# Reshaping an antibody against photosystem reaction center subunit H

On photosystem reaction center subunit H from Natrinema, this antibody Fv covers a patch of strands and loops where acidic and small polar residues lie beside hydrophobic ones.

Target: MTTVLASTLSDTPVMGSDGTELGTVHNLTMNVETGELRRVLVTPASDDIRGFDRNDDGKIVVPASRMSDLDDYLIVDLTKRESDA

Starting Fv: VH: DVQLQESGPSLVKPSQTLSLTCSVTGDSMTYNAFSWIRKFPGNRLEYMGFVSYSGRTYYNPSLKSRISITRDTSKNQYYLDLNSVTTEDTATYYCANLANGYWGQGTLVTVSA VL: DIVLTQSPATLSVTPGNSVSLSCRASQSVNEGLHWYQQKSHESPRLLIKYASDLESGIPSRFSGSGSGTDFTLSINSVETEDFGMYFCQQDYGLNTTFGGGTKLEIK

Computed backbone of the complex, before any changes:
Amino acid sequence: MTTVLASTLSDTPVMGSDGTELGTVHNLTMNVETGELRRVLVTPASDDIRGFDRNDDGKIVVPASRMSDLDDYLIVDLTKRESDA
Amino acid sequence: DVQLQESGPSLVKPSQTLSLTCSVTGDSMTYNAFSWIRKFPGNRLEYMGFVSYSGRTYYNPSLKSRISITRDTSKNQYYLDLNSVTTEDTATYYCANLANGYWGQGTLVTVSA
Amino acid sequence: DIVLTQSPATLSVTPGNSVSLSCRASQSVNEGLHWYQQKSHESPRLLIKYASDLESGIPSRFSGSGSGTDFTLSINSVETEDFGMYFCQQDYGLNTTFGGGTKLEIK
Repeated sequence: MTTVLASTLSDTPVMGSDGTELGTVHNLTMNVETGELRRVLVTPASDDIRGFDRNDDGKIVVPASRMSDLDDYLIVDLTKRESDA
Repeated sequence: DVQLQESGPSLVKPSQTLSLTCSVTGDSMTYNAFSWIRKFPGNRLEYMGFVSYSGRTYYNPSLKSRISITRDTSKNQYYLDLNSVTTEDTATYYCANLANGYWGQGTLVTVSA
Repeated sequence: DIVLTQSPATLSVTPGNSVSLSCRASQSVNEGLHWYQQKSHESPRLLIKYASDLESGIPSRFSGSGSGTDFTLSINSVETEDFGMYFCQQDYGLNTTFGGGTKLEIK
């Protein structure tokens, strides 16, 4: 089991496996009772990025379940299907 | 529509650097990456890597010591450099935008003395 | 590397019959599996994205299914234009790989 400090994720580039760039990690949310990570908030790389949920501050909202890998980049599943709902 | 076209030499000598250009025309897709893929004799496909719209790169670990993928956004061109080639690098080289499934026609490069 | 094993290597079929092509991954790729067709002297053509999402302009006789490690491309009522090579591609993580291909040929 791999663990990382949440602070090391700040400003990490977020992309799909095909190299599509979403932006950079802004923040995370979690369930305070369970410690479960819930959302990754992403500062968009461009105002033109479409097809993703955004919060009131304009950040792209990515469910944590869509994270597939972490190295120099945070890799997320970019499918728009609701198969993980 | 987006069109991708590979260009470069069809014959390269062993130990030299293989250099190819991908020229992209049509609608721009500013958040997508462009990849290089090659197909060996016998139809085996190998992913080589990408360069993203912001210039970030990923290289297949099997090639990482020899490969460079770069771009010139003013010309809408993407470049592959593969150093120290051998006859095992003989293949058809494609550039592609994998997010949308757009591939170039491919260019055959033969590595021979 | 995630290895994709396609079977069979060659599939002979009479036009009008239906076929299924298999792609098996060495580890789970969730739904990150795509299908391509490549005819002689042409570039690959994307048919199915994310296991089952039919690309625009692809005939509805093509369909895909599966998740995790086992994936299937189905062609109902094969037409003469469908003969050629079929490849699967996974994009789980950054190191994309391709299957060895299935050749679909006329019986």

Antibody residues are marked HC (heavy chain) or LC (light chain) and numbered sequentially along each chain; unmarked residues are the target's. Structures and outcomes are computed, not measured, with each change judged by how a structure prediction model rates the interface. Each variant is built on the template, the best design so far.

## HC Y53D + HC S54V + LC Y50P

This variant is a poorer predicted binder. In the template, HC Tyr53 and HC Ser54 of CDR-H2 engage Glu21, while LC Tyr50 rests against Thr79. No reliable pose emerges, but aspartate could repel Glu21, and valine lacks serine's hydrogen-bonding hydroxyl.

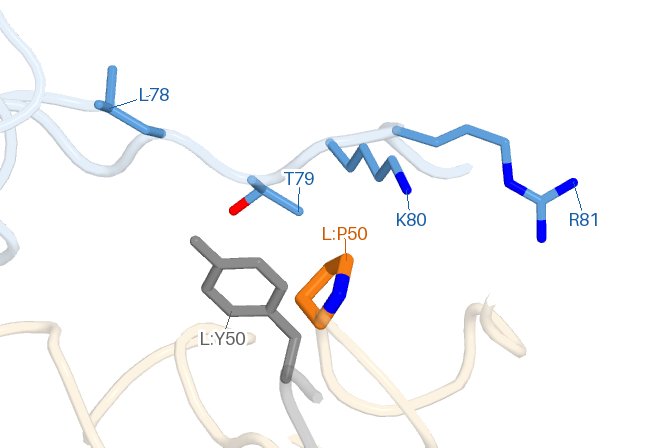
LC Y50P near Thr79 and Lys80, with the old side chain gray, the new one orange and target residues blue. These views use one predicted model apiece and draw its polar contacts as dashes; the description keeps to bonds found in a majority of the models.

## LC D91N + LC L94P

Computed binding goes up, and both CDR-L3 changes enter the template. LC Asn91 keeps the backbone hydrogen bond to Ser17 and adds another bond to it. LC Pro94 lies against Asp69 and Ile75, where leucine met Ser17 and Ile75. Shedding a negative charge may suit this acidic surface, though neither change is tested alone.

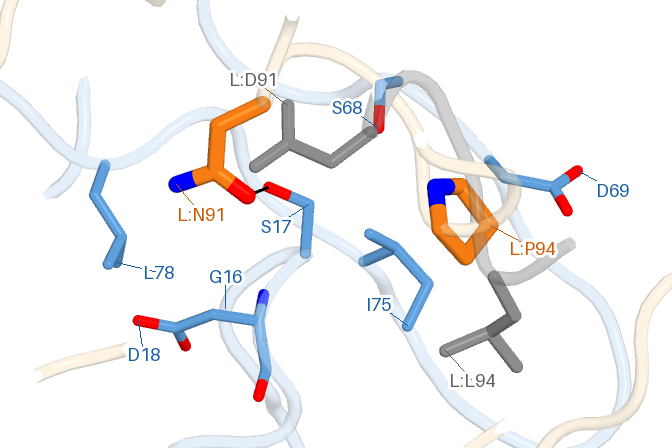
LC D91N + LC L94P with Ser17, Asp18, Asp69 and Ile75.

## HC Y53L + LC Y50W + LC D53V + LC G93F

The combination is predicted to be deleterious. Beforehand, HC Tyr53 leans on Glu21 and LC Tyr50 on Leu78 and Lys80, while the other two positions only graze the target. Larger rings might crowd the light chain's side of the interface, but the pose is too uncertain to tell.

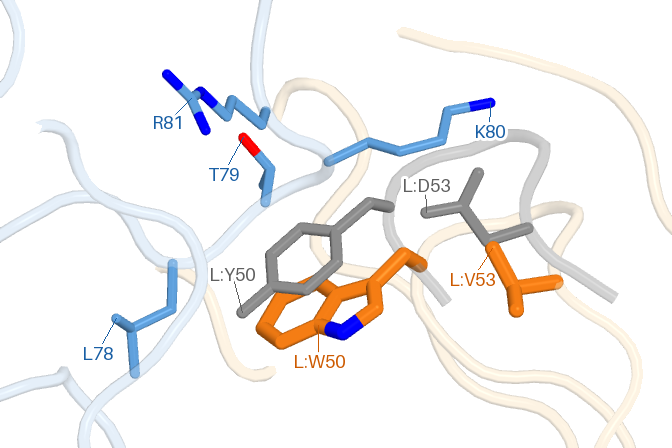
LC Y50W + LC D53V beside Leu78, Lys80 and Arg81.

## HC T30K + LC D53T + LC N91D

Computed binding falls sharply, leaving no dependable pose. HC Thr30 has no lasting contact in the template, and LC Asp53 only brushes Lys80 and Arg81. Restoring LC Asp91 may cost the added bond to Ser17, but the starting design accommodates that aspartate, so this is at most a partial explanation.

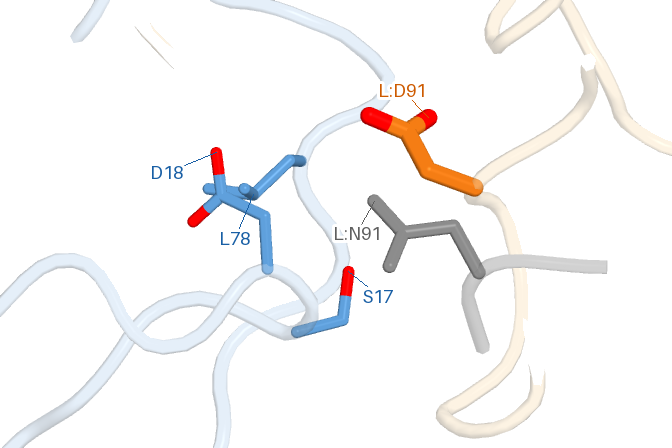
LC N91D with Ser17, Asp18 and Leu78.

## HC S52G + HC T57S

This pair is predicted to destabilize the complex. Glycine removes the HC Ser52 side chain, which hydrogen-bonds to Glu21. HC Thr57 holds Tyr73 through a backbone bond that serine could in principle keep. A looser CDR-H2 is plausible, although the new contacts cannot be placed.

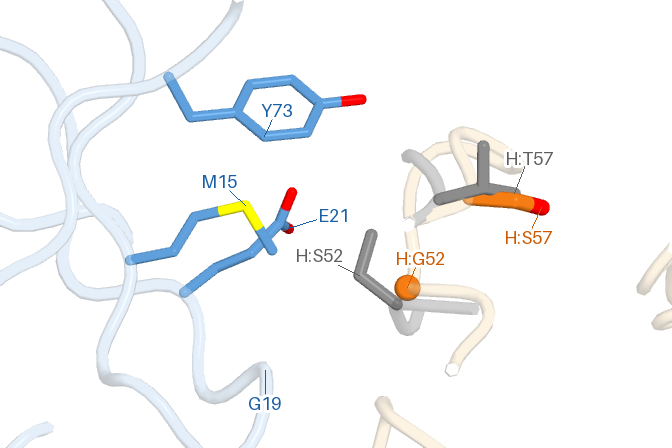
HC S52G + HC T57S, overlaid on the template's pose, near Glu21 and Tyr73.

## HC R56G + LC D53Y

The variant is inferior by the score. HC Arg56 spans Pro13, Met15 and Tyr73 and forms a salt bridge with Glu21, whereas LC Asp53 is peripheral. Losing the arginine's broad contact seems the likelier cause, with no trustworthy pose to confirm it.

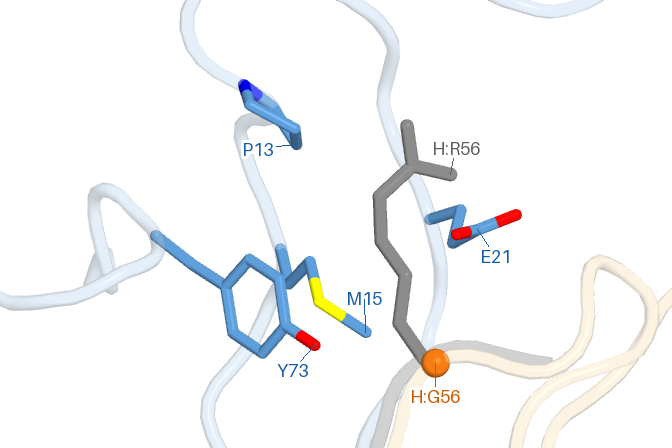
HC R56G, overlaid on the template's pose, with Pro13, Met15, Glu21 and Tyr73.

## HC S52A + HC Y53G + LC Y92W + LC G93S

Together these are predicted to be neutral, and the template stays. HC Ala52 still touches Glu21 but loses the hydrogen bond, and HC Gly53 gives up tyrosine's packing there. LC Trp92 keeps contact with Ser68 and Asp77 and adds a backbone bond to Ser17, which LC Ser93, like glycine, hardly reaches. Gains and losses may cancel.

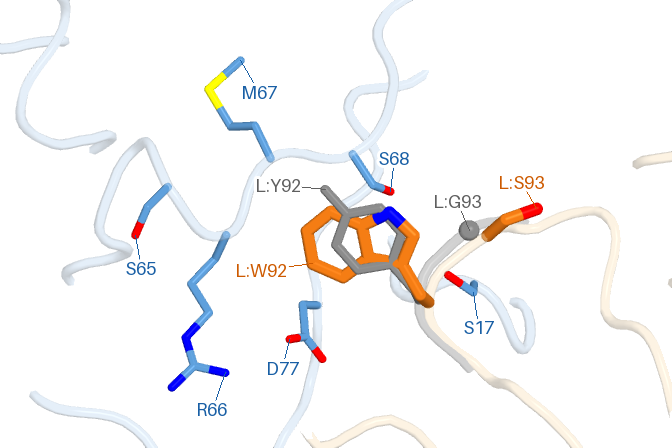
LC Y92W + LC G93S among Ser17, Ser68 and Asp77.

## HC Y53H

Computed binding is essentially unchanged, so tyrosine remains. Histidine only skims Glu21, where tyrosine presses against it, suggesting that this packing contributes little.

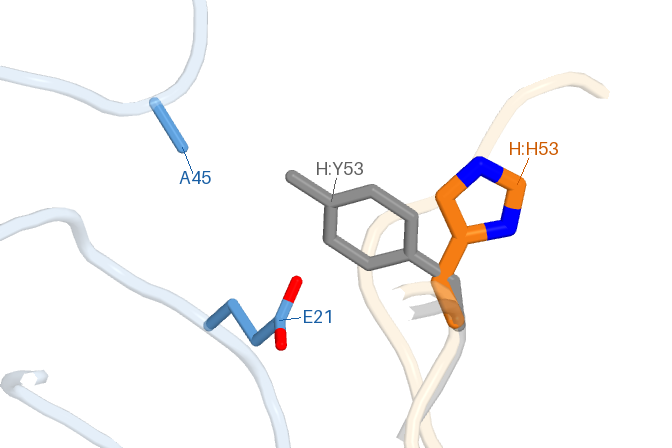
HC Y53H beside Glu21 and Ala45.

## HC R56S + LC Y50E + LC G93T + LC T96Q

A poorer predicted binder results, with no settled pose. Serine is probably too short to cover Pro13, Met15 and Tyr73 as HC Arg56 does. LC Glu50 replaces a ring lying on Leu78 and Lys80, and adds negative charge facing an acidic target. The two CDR-L3 positions previously only graze Ser17.

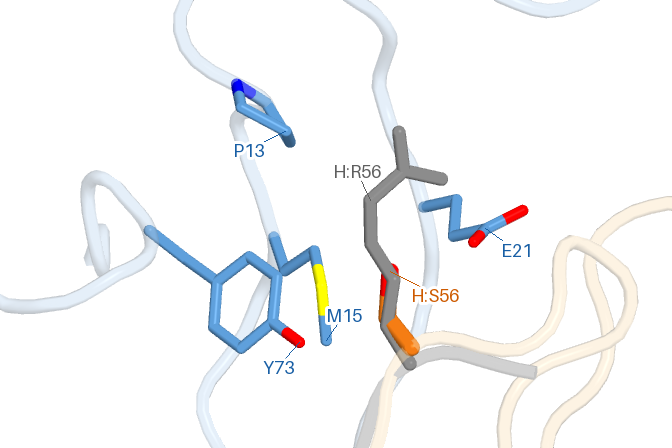
HC R56S with Pro13, Met15, Glu21 and Tyr73.

## HC R56Y

This single change is predicted to be beneficial and joins the template. Tyrosine gives up the Glu21 salt bridge but still covers Pro13, Met15 and Tyr73, while HC Tyr53 and HC Ser54 gain backbone bonds to Glu21. An aromatic ring apparently suits this largely nonpolar patch, and positive charge is dispensable here.

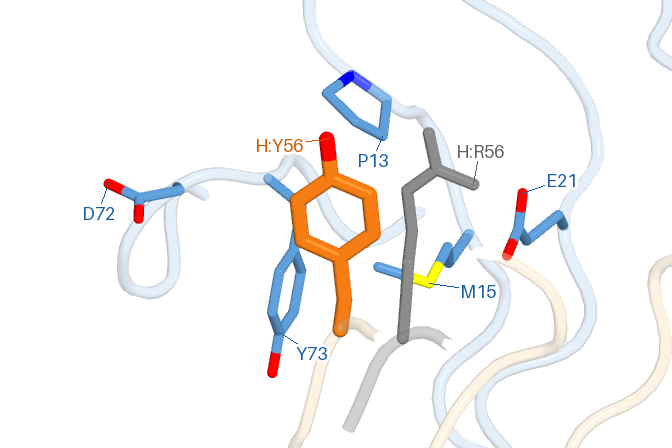
HC R56Y with Pro13, Met15, Glu21 and Tyr73.

## HC S54H + LC Y50A + LC G93T + LC T96I

The set is predicted to stabilize the complex, and all four carry forward. HC His54 preserves serine's hydrogen bonds to Glu21 and also packs against it. LC Ile96 reaches Asp18, where threonine had no consistent contact. LC Ala50 largely releases Thr79, and LC Thr93 stays at the fringe of Ser17. Closer packing around the Asp18–Glu21 loop may explain the gain, but no single change can be credited.

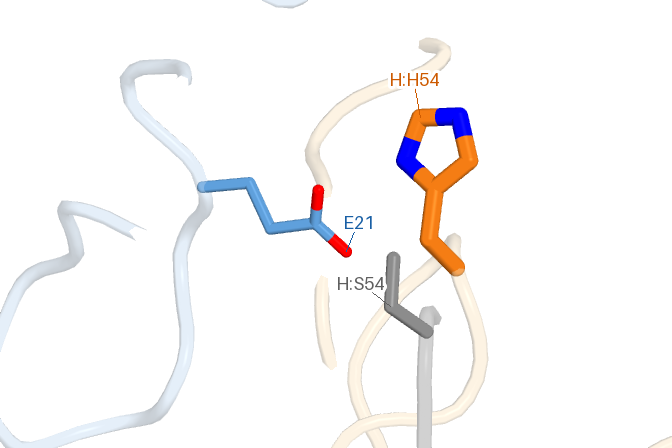
HC S54H beside Glu21.

## HC M29N + HC A33G + HC H54S + HC Y56I

By the score, this variant is far inferior. HC Ile56 retains Met15 and Tyr73 but loses Pro13 and Glu21. Glu21 also loses its packing with HC His54 and its hydrogen bond from HC Ser52. HC Gly33 trades packing against Gly19 for a backbone bond, and HC position 29 stays out of contact. The thinner enclosure of Glu21 is a plausible cause.

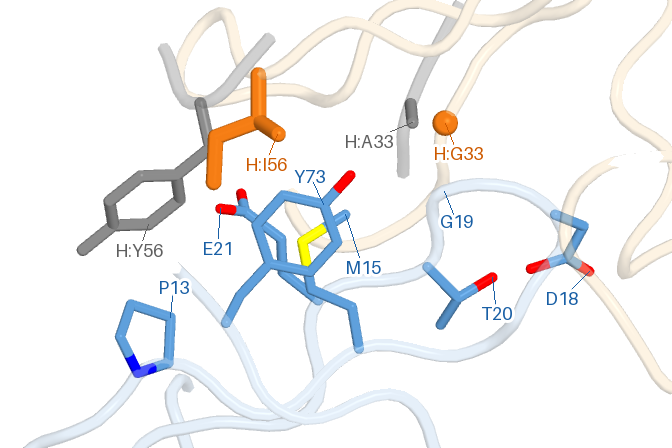
HC Y56I + HC A33G with Pro13, Met15, Gly19, Glu21 and Tyr73.

## HC Y53L + HC Y58H + LC D53T

Computed binding holds level, and the template is retained. HC Leu53 keeps the backbone bond to Glu21 and adds packing; the other two positions lack steady contacts before and after. Elsewhere, a new salt bridge from LC Glu31 to Lys80 may offset HC Tyr31 letting go of Thr20 and Glu21.

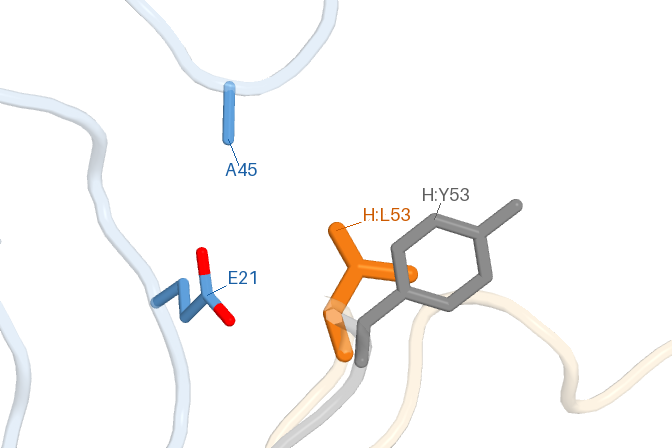
HC Y53L near Glu21 and Ala45.

## HC Y53L + HC Y58H + LC N95S

This variant is a better predicted binder and becomes the template. HC Leu53 keeps the backbone bond to Glu21, while HC His58 and LC Ser95, like their predecessors, make no lasting contact. Nearby, hydrogen bonds form from LC Asn91 to Ser17 and from LC Thr93 to Asp69. Since the previous variant shares the heavy-chain changes, LC Ser95 may help indirectly by adjusting CDR-L3, although keeping LC Asp53 could also matter.

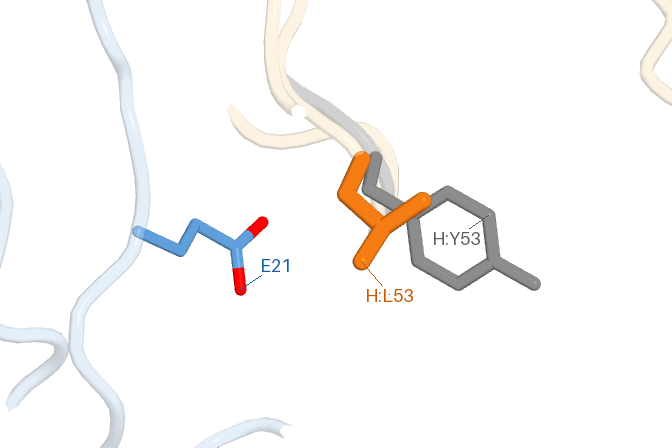
HC Y53L next to Glu21.

## LC T93V + LC I96W

The pair is predicted to be strongly deleterious. Valine resembles LC Thr93 in shape but lacks the hydroxyl to bond with Asp69. Tryptophan may be too bulky where LC Ile96 fits against Ser17 and Asp18. The variant has no credible pose, and either change could be responsible.

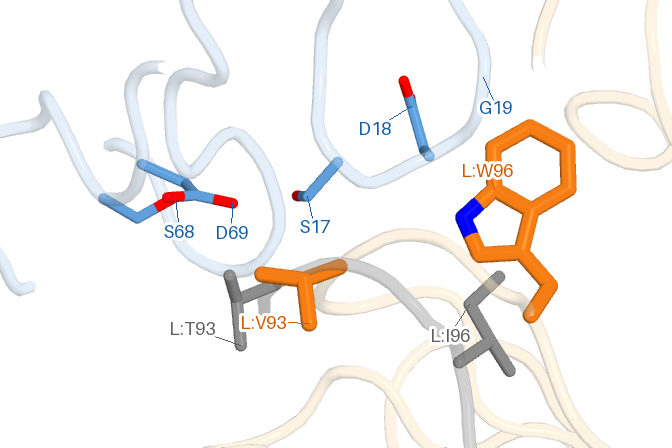
LC T93V + LC I96W with Ser17, Asp18 and Asp69.

## What the target wants from a binder

The best design carries HC Y53L + HC S54H + HC R56Y + HC Y58H and LC Y50A + LC D91N + LC G93T + LC L94P + LC N95S + LC T96I. It is a far better predicted binder than the starting Fv, with a moderately confident modelled interface.

Its sequence: VH: DVQLQESGPSLVKPSQTLSLTCSVTGDSMTYNAFSWIRKFPGNRLEYMGFVSLHGYTHYNPSLKSRISITRDTSKNQYYLDLNSVTTEDTATYYCANLANGYWGQGTLVTVSA VL: DIVLTQSPATLSVTPGNSVSLSCRASQSVNEGLHWYQQKSHESPRLLIKAASDLESGIPSRFSGSGSGTDFTLSINSVETEDFGMYFCQQNYTPSITFGGGTKLEIK

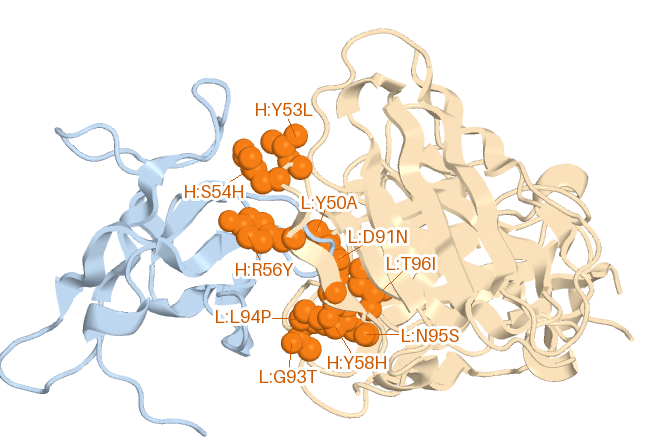
The whole complex, with the target pale blue, the antibody pale orange and side chains that differ from the start as orange spheres.

In the heavy chain, the predictions favor surrounding Glu21 with hydrogen-bond donors: HC Ser52, HC His54 and the CDR-H2 backbone. The side chain at HC position 53 seems to matter little. They also favor aromatic cover, with HC Tyr56 over Pro13, Met15 and Tyr73; the unchanged HC Phe50 lies on Met15, Asp18 and Gly19.

In CDR-L3, they favor neutral polar groups, LC Asn91 for Ser17 and LC Thr93 for Asp69, alongside modestly sized nonpolar ones, LC Pro94 against Ile75 and LC Ile96 against Ser17 and Asp18.

They disfavor acidic replacements near the Ser17–Glu21 loop, small or branched residues at HC position 56, and large rings at LC positions 93 and 96. These cautions come from combined changes, so each is less certain than the predicted preference for tyrosine over arginine at HC position 56.